The target was an ACT domain-containing protein from Bacillota.

Target sequence: MLRQISVFLENKKGRLAIATKLLGDRGIDLVALSIADTTDFGIMRCLVDRPDEAIAVLSENGFTASTTEVLAVQVPDVPGGLAHVLQIIDDAGINVEYLYSFVRTPNDNALILFRVDDTEKCQKLFAENGIVTLTDEQVYGGGCKAQ

Starting minibinder sequence: QERPIDPEEKPMLIDLIDFAAVLLEKLKENPDDEALKRQAEFILSFLKRRSGDIGEDVVDELVDRFEEIAQ

This is the structural model for those sequences.
């Protein structure tokens, strides 16, 4: 399981740029990003290498952030690879709440983040079907967080 | 009697509840922070309009906590 950061964007214009700049100025690597958008506000969903530090710097600068557990999945790098993974999840009756991709992936891997309604069941399902899920160490090179 | 829930709305409403809880903890430490108050009021107002989807008890508890702090 990985920790996704969710950031409340009460006024969407300019706030996304400010939030991402704050993270960048601290040398925090933003490896995946998605925006849930409405007419009145937005939610930035992101994966970063130092989530506790990211939350601290965002909070100090007037942003509200929380964390959510997500699964990072290595999707087969072939046409229909994502559809195959989604079919496995659907056949098991697990609901995918949302998904998004990494901004950068090492080499030829396609890495997809999944938010599902039952993460433990989904993780076991992936193991049973030979679908590779990544740990914090595998995503961040083994040094993301100690605690 | 419940309103229909848009399935795409549910993860967002859960996120908003989490944001409200975070804001209330921050406001206990700094109750005069106007930016935190504005964010909390915005989120709680939105949640009250949708409380039938999440449950009135959860939203009412969050509102009560906010009013207690903002006194």
């Amino acid at each position: 399981m990985l920790r996704q950061i969710s950031v409340f964007l009460e006024n969407k214009k300019g706030r996304l740029a400010i939030a991402t700049k704050l993270l960048g100025d601290r040398g925090i690597d933003l490896v995946a990003l998605s925006i849930a958008d409405t007419t009145d506000f937005g939610i930035m969903r992101c994966l970063v290498d130092r989530p506790d530090e990211a939350i601290a710097v965002l909070s100090e600068n007037g942003f509200t952030a929380s964390t959510t557990e997500v699964l990072a999945v290595q999707v087969p790098d072939v046409p229909g690879g994502l559809a195959h993974v989604l079919q496995i999840i659907d056949d098991a009756g697990i609901n995918v709440e949302y998904l998004y991709s990494f901004v950068r992936t090492p080499n030829d891997n396609a890495l997809i983040l999944f938010r599902v309604d039952d993460t433990e069941k989904c993780q076991k399902l992936f193991a049973e079907n030979g679908i590779v899920t990544l740990t914090d160490e595998q995503v961040y090179g083994g040094g993301c967080k100690a605690q | 009697q419940e309103r229909p829930i848009d399935p795409e709305e549910k993860p967002m409403l859960i996120d908003l509840i989490d944001f409200a809880a975070v804001l209330l903890e921050k406001l206990k430490e700094n109750p005069d922070d106007e930016a935190l108050k504005r964010q909390a009021e915005f989120i709680l107002s939105f949640l009250k309009r949708r409380s039938g989807d999440i449950g009135e008890d959860v939203v009412d508890e969050l509102v009560d906590r906010f009013e207690e702090i903002a006194q």

The structures and outcomes here were all computed rather than measured, so read every effect on binding as a prediction.

The first candidate was Phe19Trp+Arg38Met. Phe19, on binder helix 1, lay against target Ser6, Val7, Phe8, Ile43, Thr64, Ala65 and Ser66, while Arg38, on helix 2, had no consistent contact with the target. Predicted affinity turned out far lower than for the starting design, and the binder could not be placed reliably. Tryptophan may have been too bulky for such a closely surrounded site, though the two changes were not tested separately.

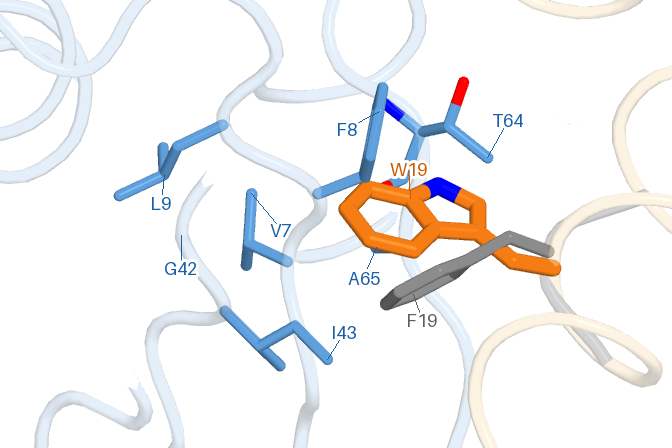
Phe19Trp overlaid on the starting pose, with the old side chain in gray, the new one in orange, and target residues including Val7, Phe8, Ile43 and Thr64 in blue. Each close-up shows one of several predicted models, with close polar atoms joined by dashes; the description keeps to bonds found in a majority of the models.

Gln39Tyr replaced a helix 2 glutamine that touched target Glu10 and hydrogen-bonded to Thr64 and the backbone of Gly62. The computed outcome was a large loss of binding, with no dependable model of the complex. A rigid aromatic ring probably could not fit where the slimmer amide had made those bonds.

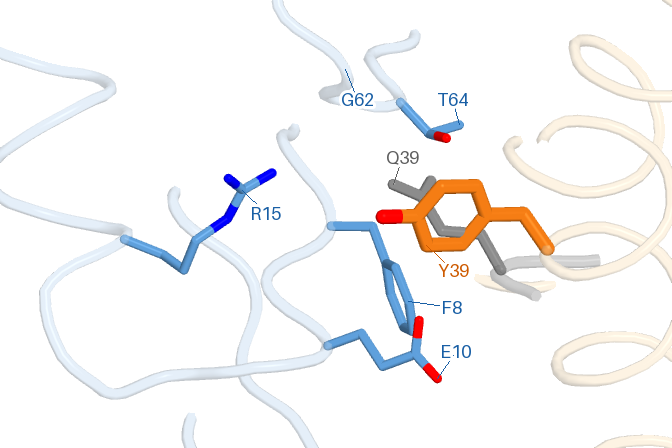
Gln39Tyr beside target Phe8, Glu10, Arg15, Gly62 and Thr64.

Met12Glu put a charge on helix 1 where methionine had rested against target Thr38, Phe41 and Ile43. The change compromised predicted affinity. Glu12 touched target Ala36 and Ile43 and formed a salt bridge with Arg45, but left Thr38 and Phe41, and binder Gln39 lost contact with target Glu10. The new charge pair apparently did not repay the loss of nonpolar packing.

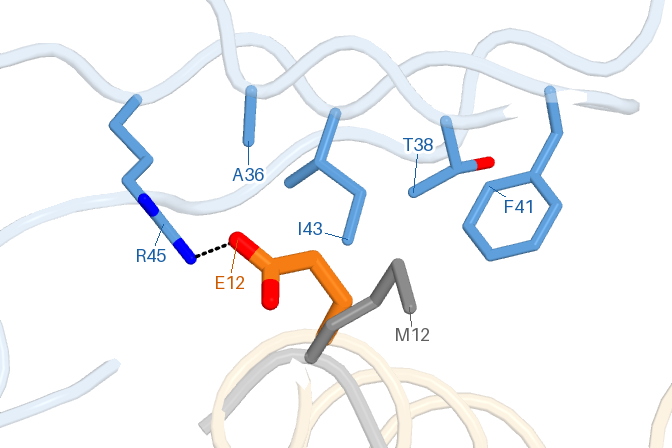
Met12Glu among target Ala36, Thr38, Phe41, Ile43 and Arg45.

Phe19Tyr added just a hydroxyl to the binder ring that sat against target strand residues such as Val7, Phe8 and Ala65. Modeled target engagement was greatly reduced relative to the running best, still the starting design, and no reliable binding geometry emerged. The site likely had neither room nor a suitable partner for a buried hydroxyl.

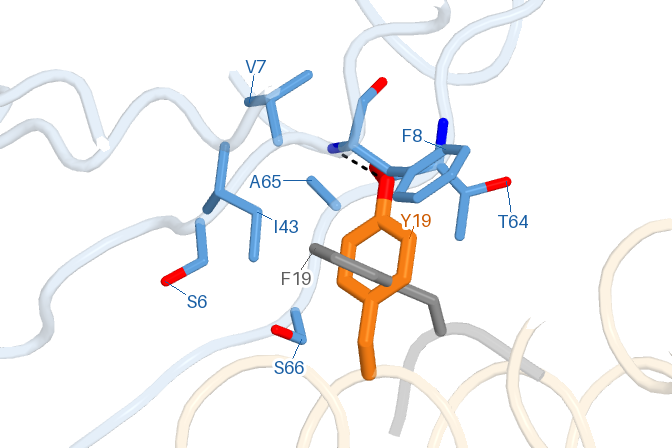
Phe19Tyr with target Ser6, Val7, Phe8, Ile43 and Thr64 through Ser66.

Val22Lys changed a helix 1 valine that touched target Thr64 and Ser66. Predicted affinity came out lower. Lys22 kept the contact with target Ser66 but traded Thr64 for Ala65. It found no salt bridge, so there was probably little to offset the cost of confining a long, charged side chain.

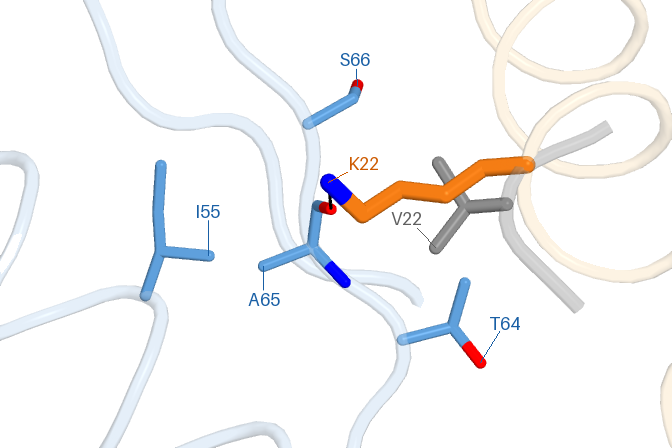
Val22Lys near target Ile55, Thr64, Ala65 and Ser66.

Gln39His went back to the binder glutamine that reached target Glu10, Gly62 and Thr64. The result was a predicted loss of binding. His39 only grazed target Glu10 and Thr64, and the glutamine's hydrogen bonds were gone, which seems the likeliest cause. Elsewhere, binder Met12 picked up target Ala36 and binder Phe46 picked up target Asp40, while binder Phe42 lost target Phe41.

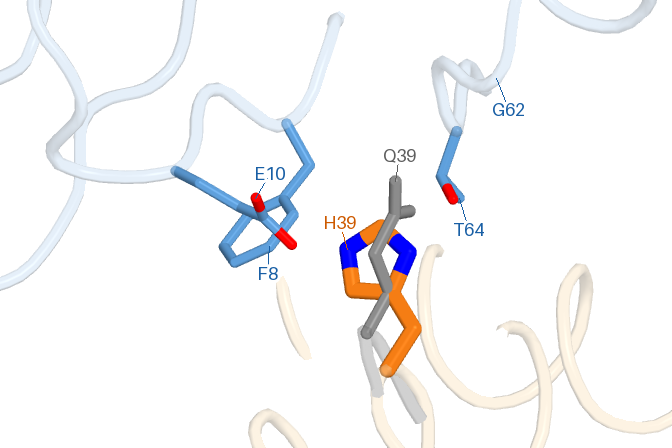
Gln39His with target Phe8, Glu10, Gly62 and Thor64.

Phe19Tyr+Arg38Phe altered both the binder ring lying on the target's strands and the helix 2 arginine that had no regular partner. The pair severely compromised computed affinity and left the binder's placement uncertain. Phe19Tyr had done much the same alone, so the tyrosine was probably enough to explain it, and Arg38Phe offered no evident rescue.

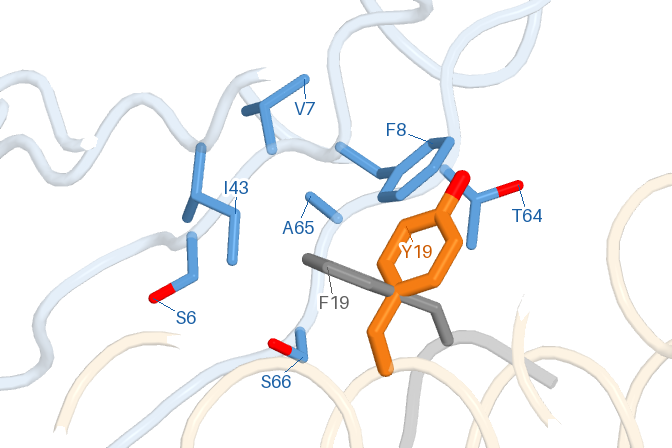
The Phe19Tyr change of this pair, with target Ser6, Val7, Phe8, Ile43 and Thr64 through Ser66.

Met12Leu put a branched hydrophobic residue in place of the methionine touching target Thr38, Phe41 and Ile43. Predicted engagement was comparable to the running best, and the change was not kept. Leu12 retained only target Ile43. Given the earlier glutamate result, nonpolar character may have mattered more here than preserving each of methionine's contacts.

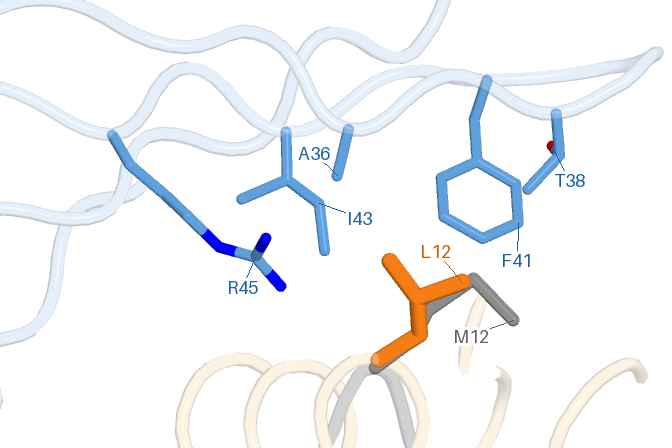
Met12Leu among target Ala36, Thr38, Phe41, Ile43 and Arg45.

Phe19His brought a smaller, more polar ring to the site lined by target Val7, Phe8, Ile43 and their neighbors. Predicted affinity turned out far lower, with no trustworthy bound structure. Excess bulk could not explain this one. Together, the tryptophan, tyrosine and histidine results suggested that the site required both phenylalanine's shape and its wholly nonpolar ring.

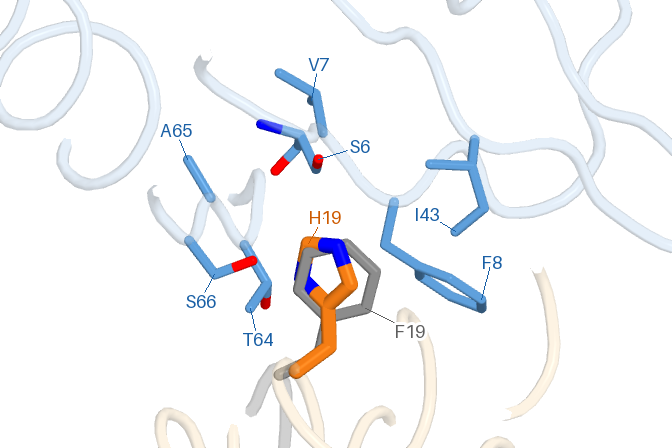
Phe19His with target Ser6, Val7, Phe8, Ile43 and Thr64 through Ser66.

Asp15Asn removed the charge from a helix 1 residue that touched target Ile43 and formed a salt bridge with Arg45. The computed outcome was no real change in binding, so the starting design stayed. Asn15 still touched target Ile43 and now hydrogen-bonded to Ser6 and Arg45, which plausibly made up for the missing salt bridge.

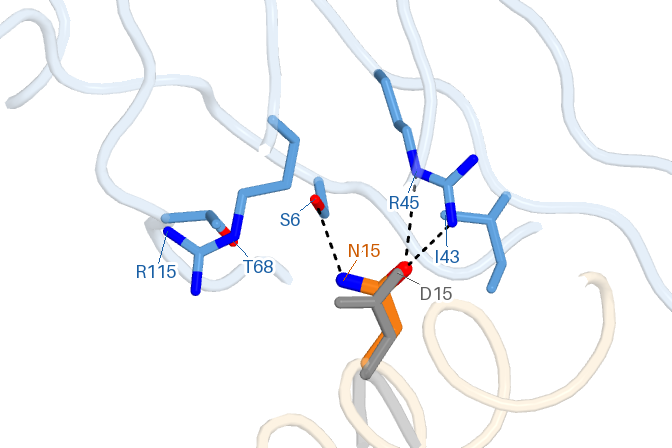
Asp15Asn near target Ser6, Ile43, Arg45, Thr68 and Arg115.

Asp15Glu lengthened that same acidic side chain, next to target Ile43 and Arg45, by one methylene. The change boosted predicted affinity, and this candidate became the running best. Glu15 preserved the Ile43 contact and the Arg45 salt bridge while also touching and hydrogen-bonding to target Ser6. The extra reach seemed to let it combine what aspartate and asparagine had offered separately.

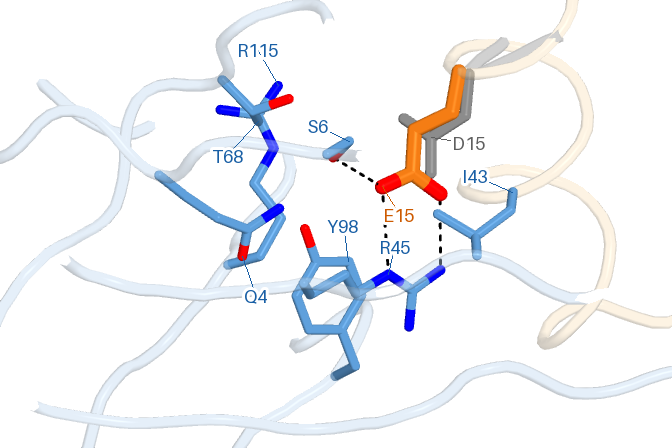
Asp15Glu with target residues including Gln4, Ser6, Ile43 and Arg45.

Gln39Arg was made on the Glu15 design, in which binder Gln39 lay against target Phe8 and Glu10 and hydrogen-bonded to Glu10 and Thr64. Modeled engagement improved relative to the running best, and the change was carried forward. Arg39 touched target Phe8, formed a salt bridge with Glu10, and hydrogen-bonded to Thr64 and the Gly62 backbone. Unlike the rings tried here, a flexible chain tipped with charged hydrogen-bond donors could apparently serve all these partners, enough to outweigh the nearby positive charge of target Arg15.

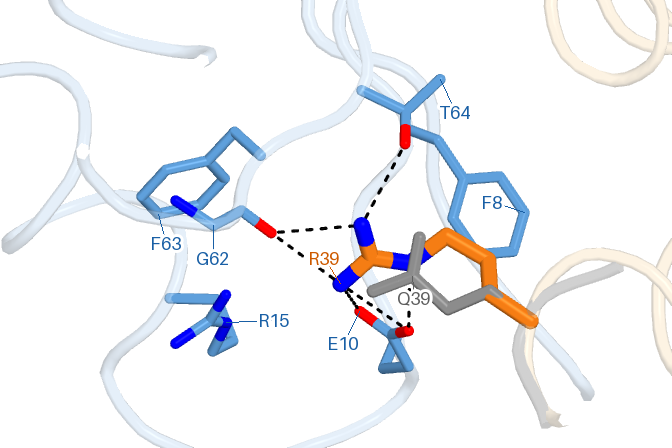
Gln39Arg among target Phe8, Glu10, Arg15, Gly62, Phe63 and Thr64.

Leu16Phe+Phe46Leu swapped two hydrophobic residues between the binder's helices. Leu16, on helix 1, had touched target Phe8 and Phe41, and Phe46, on helix 2, had also touched Phe41. The outcome was a large predicted loss of binding. Both positions kept their partners and Phe16 added target Ile43, while binder Phe42 lost target Asp40. Those contacts hardly explained so large a drop. Packing between the helices may have suffered, but neither change could be singled out.

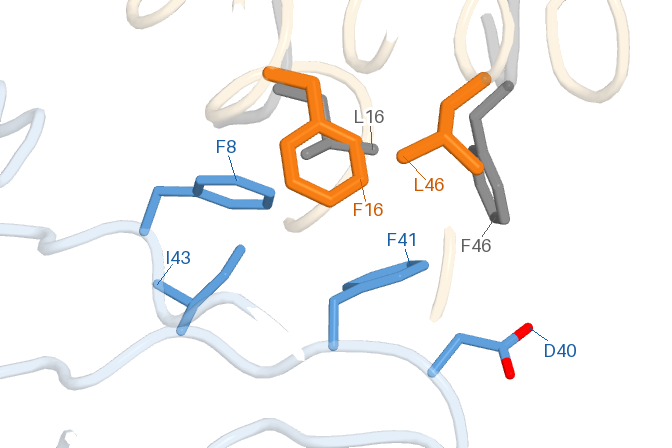
Leu16Phe+Phe46Leu with target Phe8, Asp40, Phe41 and Ile43.

Leu16Val+Phe46Val shrank the same two binder side chains, which together covered target Phe8 and Phe41. This compromised predicted affinity. Both valines reached target Phe41, but binder Val16 and Arg39 no longer touched Phe8. Binder Phe42 traded target Asp40 and Phe41 for Glu10, while binder Met12 and Arg39 gained packing against target Asp37 and Gly62, respectively. Thinner coverage of the target's aromatic rings was a plausible cause.

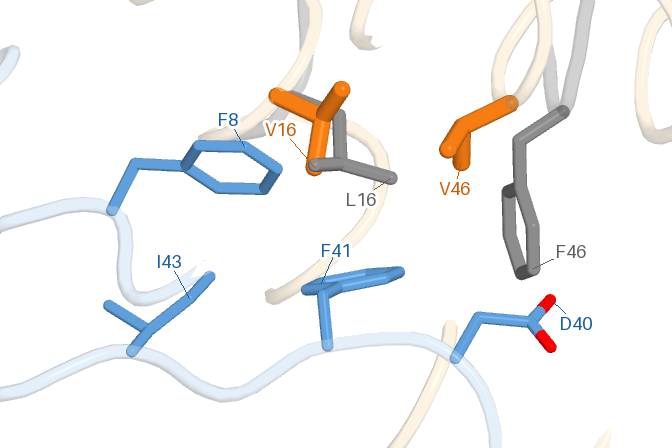
Leu16Val+Phe46Val with target Phe8, Asp40, Phe41 and Ile43.

Pro11Ala+Met12Ile changed neighbors on helix 1, where the proline had touched target Glu97 and Tyr98 and the methionine had touched Thr38, Phe41 and Ile43. Computed engagement improved, and both changes joined Glu15 and Arg39 in the running best. Ala11 kept the proline's partners, and Ile12 lay against target Ala36, Phe41 and Ile43. Binder Pro7 also reached target Glu97, and binder Glu8 formed a salt bridge with target Arg45. Alanine may have made the helix more regular, and isoleucine may have fitted the nonpolar patch better, but neither was tested alone.

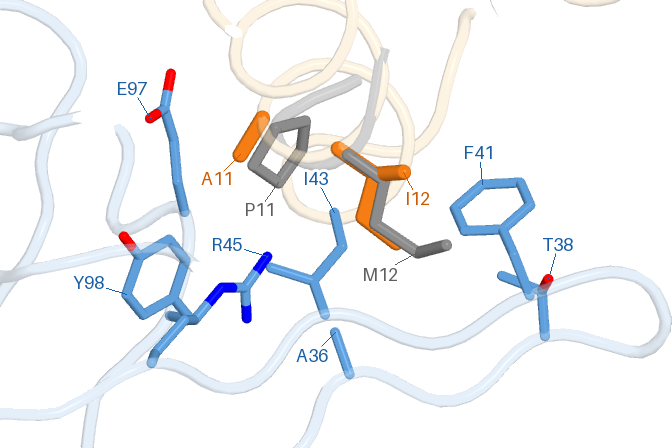
Pro11Ala+Met12Ile with target Ala36, Thr38, Phe41, Ile43, Arg45, Glu97 and Tyr98.

Leu23His replaced a helix 1 leucine that rested on target Thr64. Predicted affinity turned out far lower. His23 still touched Thr64 and even hydrogen-bonded to it, but binder Arg39 lost target Phe8 and binder Phe42 lost target Asp40. The polar ring may have been costly to bury or may have nudged helix 2, either of which could outweigh a new hydrogen bond.

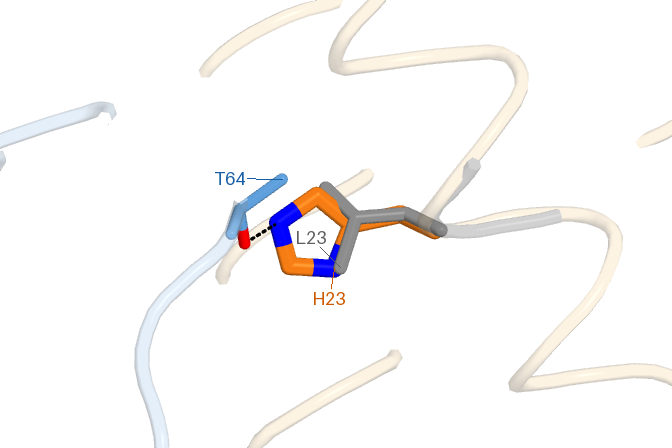
Leu23His next to target Thr64.

Arg39Ser cut back the binder arginine that reached target Phe8, Glu10, Gly62 and Thr64 and sat close to Arg15. The modeled outcome was a loss of binding. Ser39 made no lasting contact with the target, presumably because it was too short. Any relief from repulsion by target Arg15 seemed worth less than the salt bridge, hydrogen bonds and packing given up.

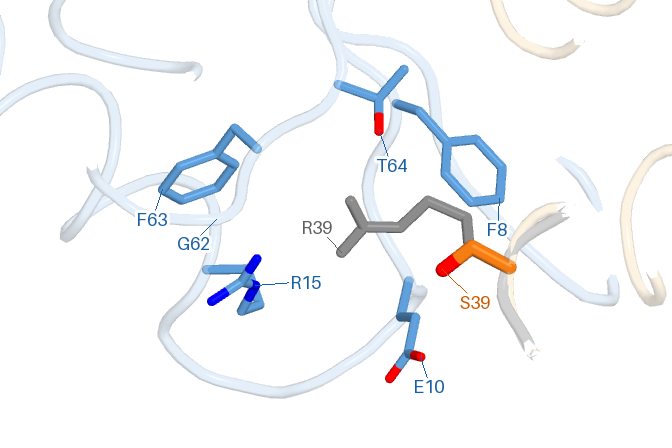
Arg39Ser with target Phe8, Glu10, Arg15, Gly62, Phe63 and Thor64.

Ala11Leu+Phe46Tyr enlarged the alanine beside target Glu97 and Tyr98 and added a hydroxyl to the ring resting on target Phe41. The pair compromised predicted affinity. Both positions kept their partners, and Tyr46 added target Asp40. However, binder Pro7 left target Glu97, binder Glu8 lost its salt bridge to target Arg45, and binder Glu15 lost its packing against target Ser6. These losses all lay on helix 1, hinting that leucine wedged it outward, though the tyrosine could also have contributed.

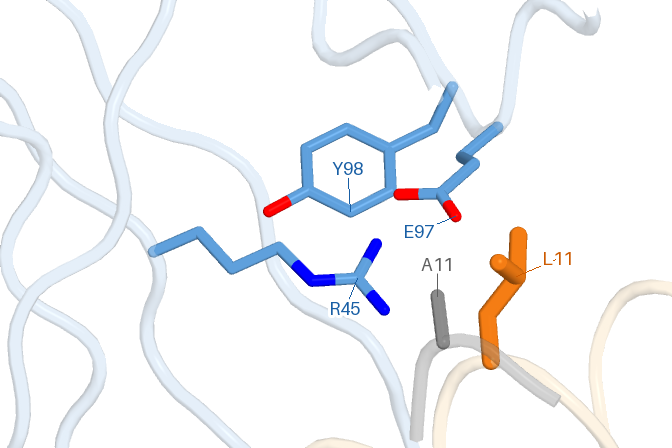
The Ala11Leu change of this pair, near target Arg45, Glu97 and Tyr98.

Lys26Ile replaced a helix 1 lysine that hydrogen-bonded to target Ser59. The change left predicted affinity about where it was and was not kept. Ile26 only brushed Ser59, suggesting that the hydrogen bond had contributed little, as is common for bonds that compete with water.

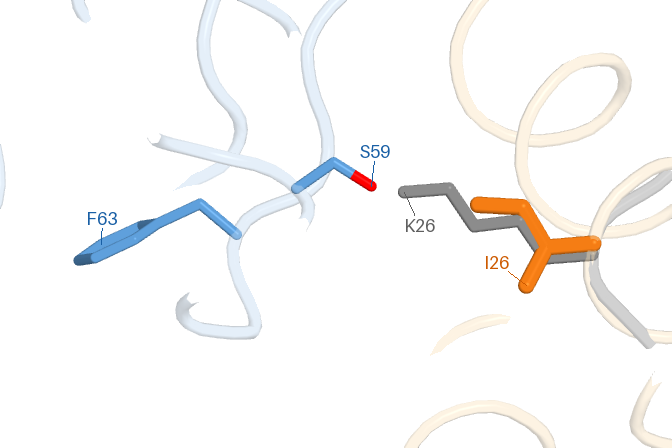
Lys26Ile near target Ser59 and Phe63.

The best design overall carried Pro11Ala+Met12Ile+Asp15Glu+Gln39Arg. It was predicted to bind far better than the starting minibinder, and its interface was modeled with confidence.

Final sequence: QERPIDPEEKAILIELIDFAAVLLEKLKENPDDEALKRRAEFILSFLKRRSGDIGEDVVDELVDRFEEIAQ

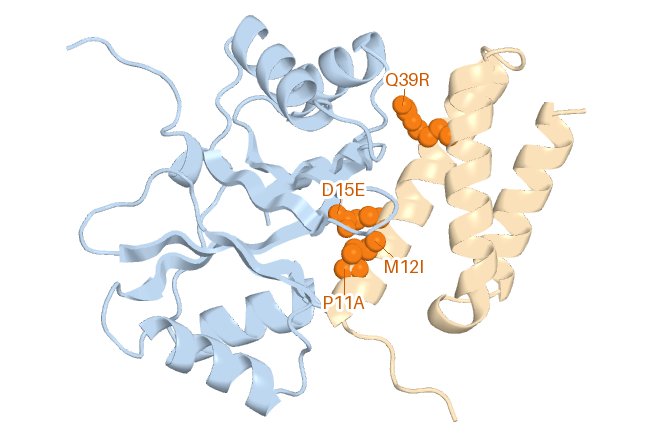
The final complex, with the target in pale blue, the binder in pale orange, and the side chains of Pro11Ala+Met12Ile+Asp15Glu+Gln39Arg as orange spheres.

Against this target, the predictions favored a closely fitted nonpolar center. Binder Phe19 lay on the strand surface around target Val7, Phe8 and Ile43, and none of the other rings tried could stand in for it. Binder Leu16, Phe42, Ile43 and Phe46 together covered target Phe8 and Phe41, although binder positions 42 and 43 were never varied. Binder Val22 and Leu23 supplied aliphatic packing on target Thor64. Early in helix 1, the preferred combination was a small alanine at position 11 with a hydrophobic isoleucine at 12.

Around that center, the predictions favored charged side chains long enough to make a salt bridge and hydrogen bonds at once: glutamate at binder position 15 for target Arg45 and Ser6, and arginine at 39 for target Glu10, Thr64 and the Gly62 backbone. Binder position 26 appeared more forgiving. The models argued against polar or charged replacements at binder positions 12, 22 and 23, larger or more polar rings at 19, and rings or a short side chain at 39. They also disfavored swapping or jointly shrinking the residues at 16 and 46, and pairing leucine at 11 with tyrosine at 46. New polar contacts tended to help predicted binding where the binder was already polar, and were a poor trade where they displaced a hydrophobic side chain.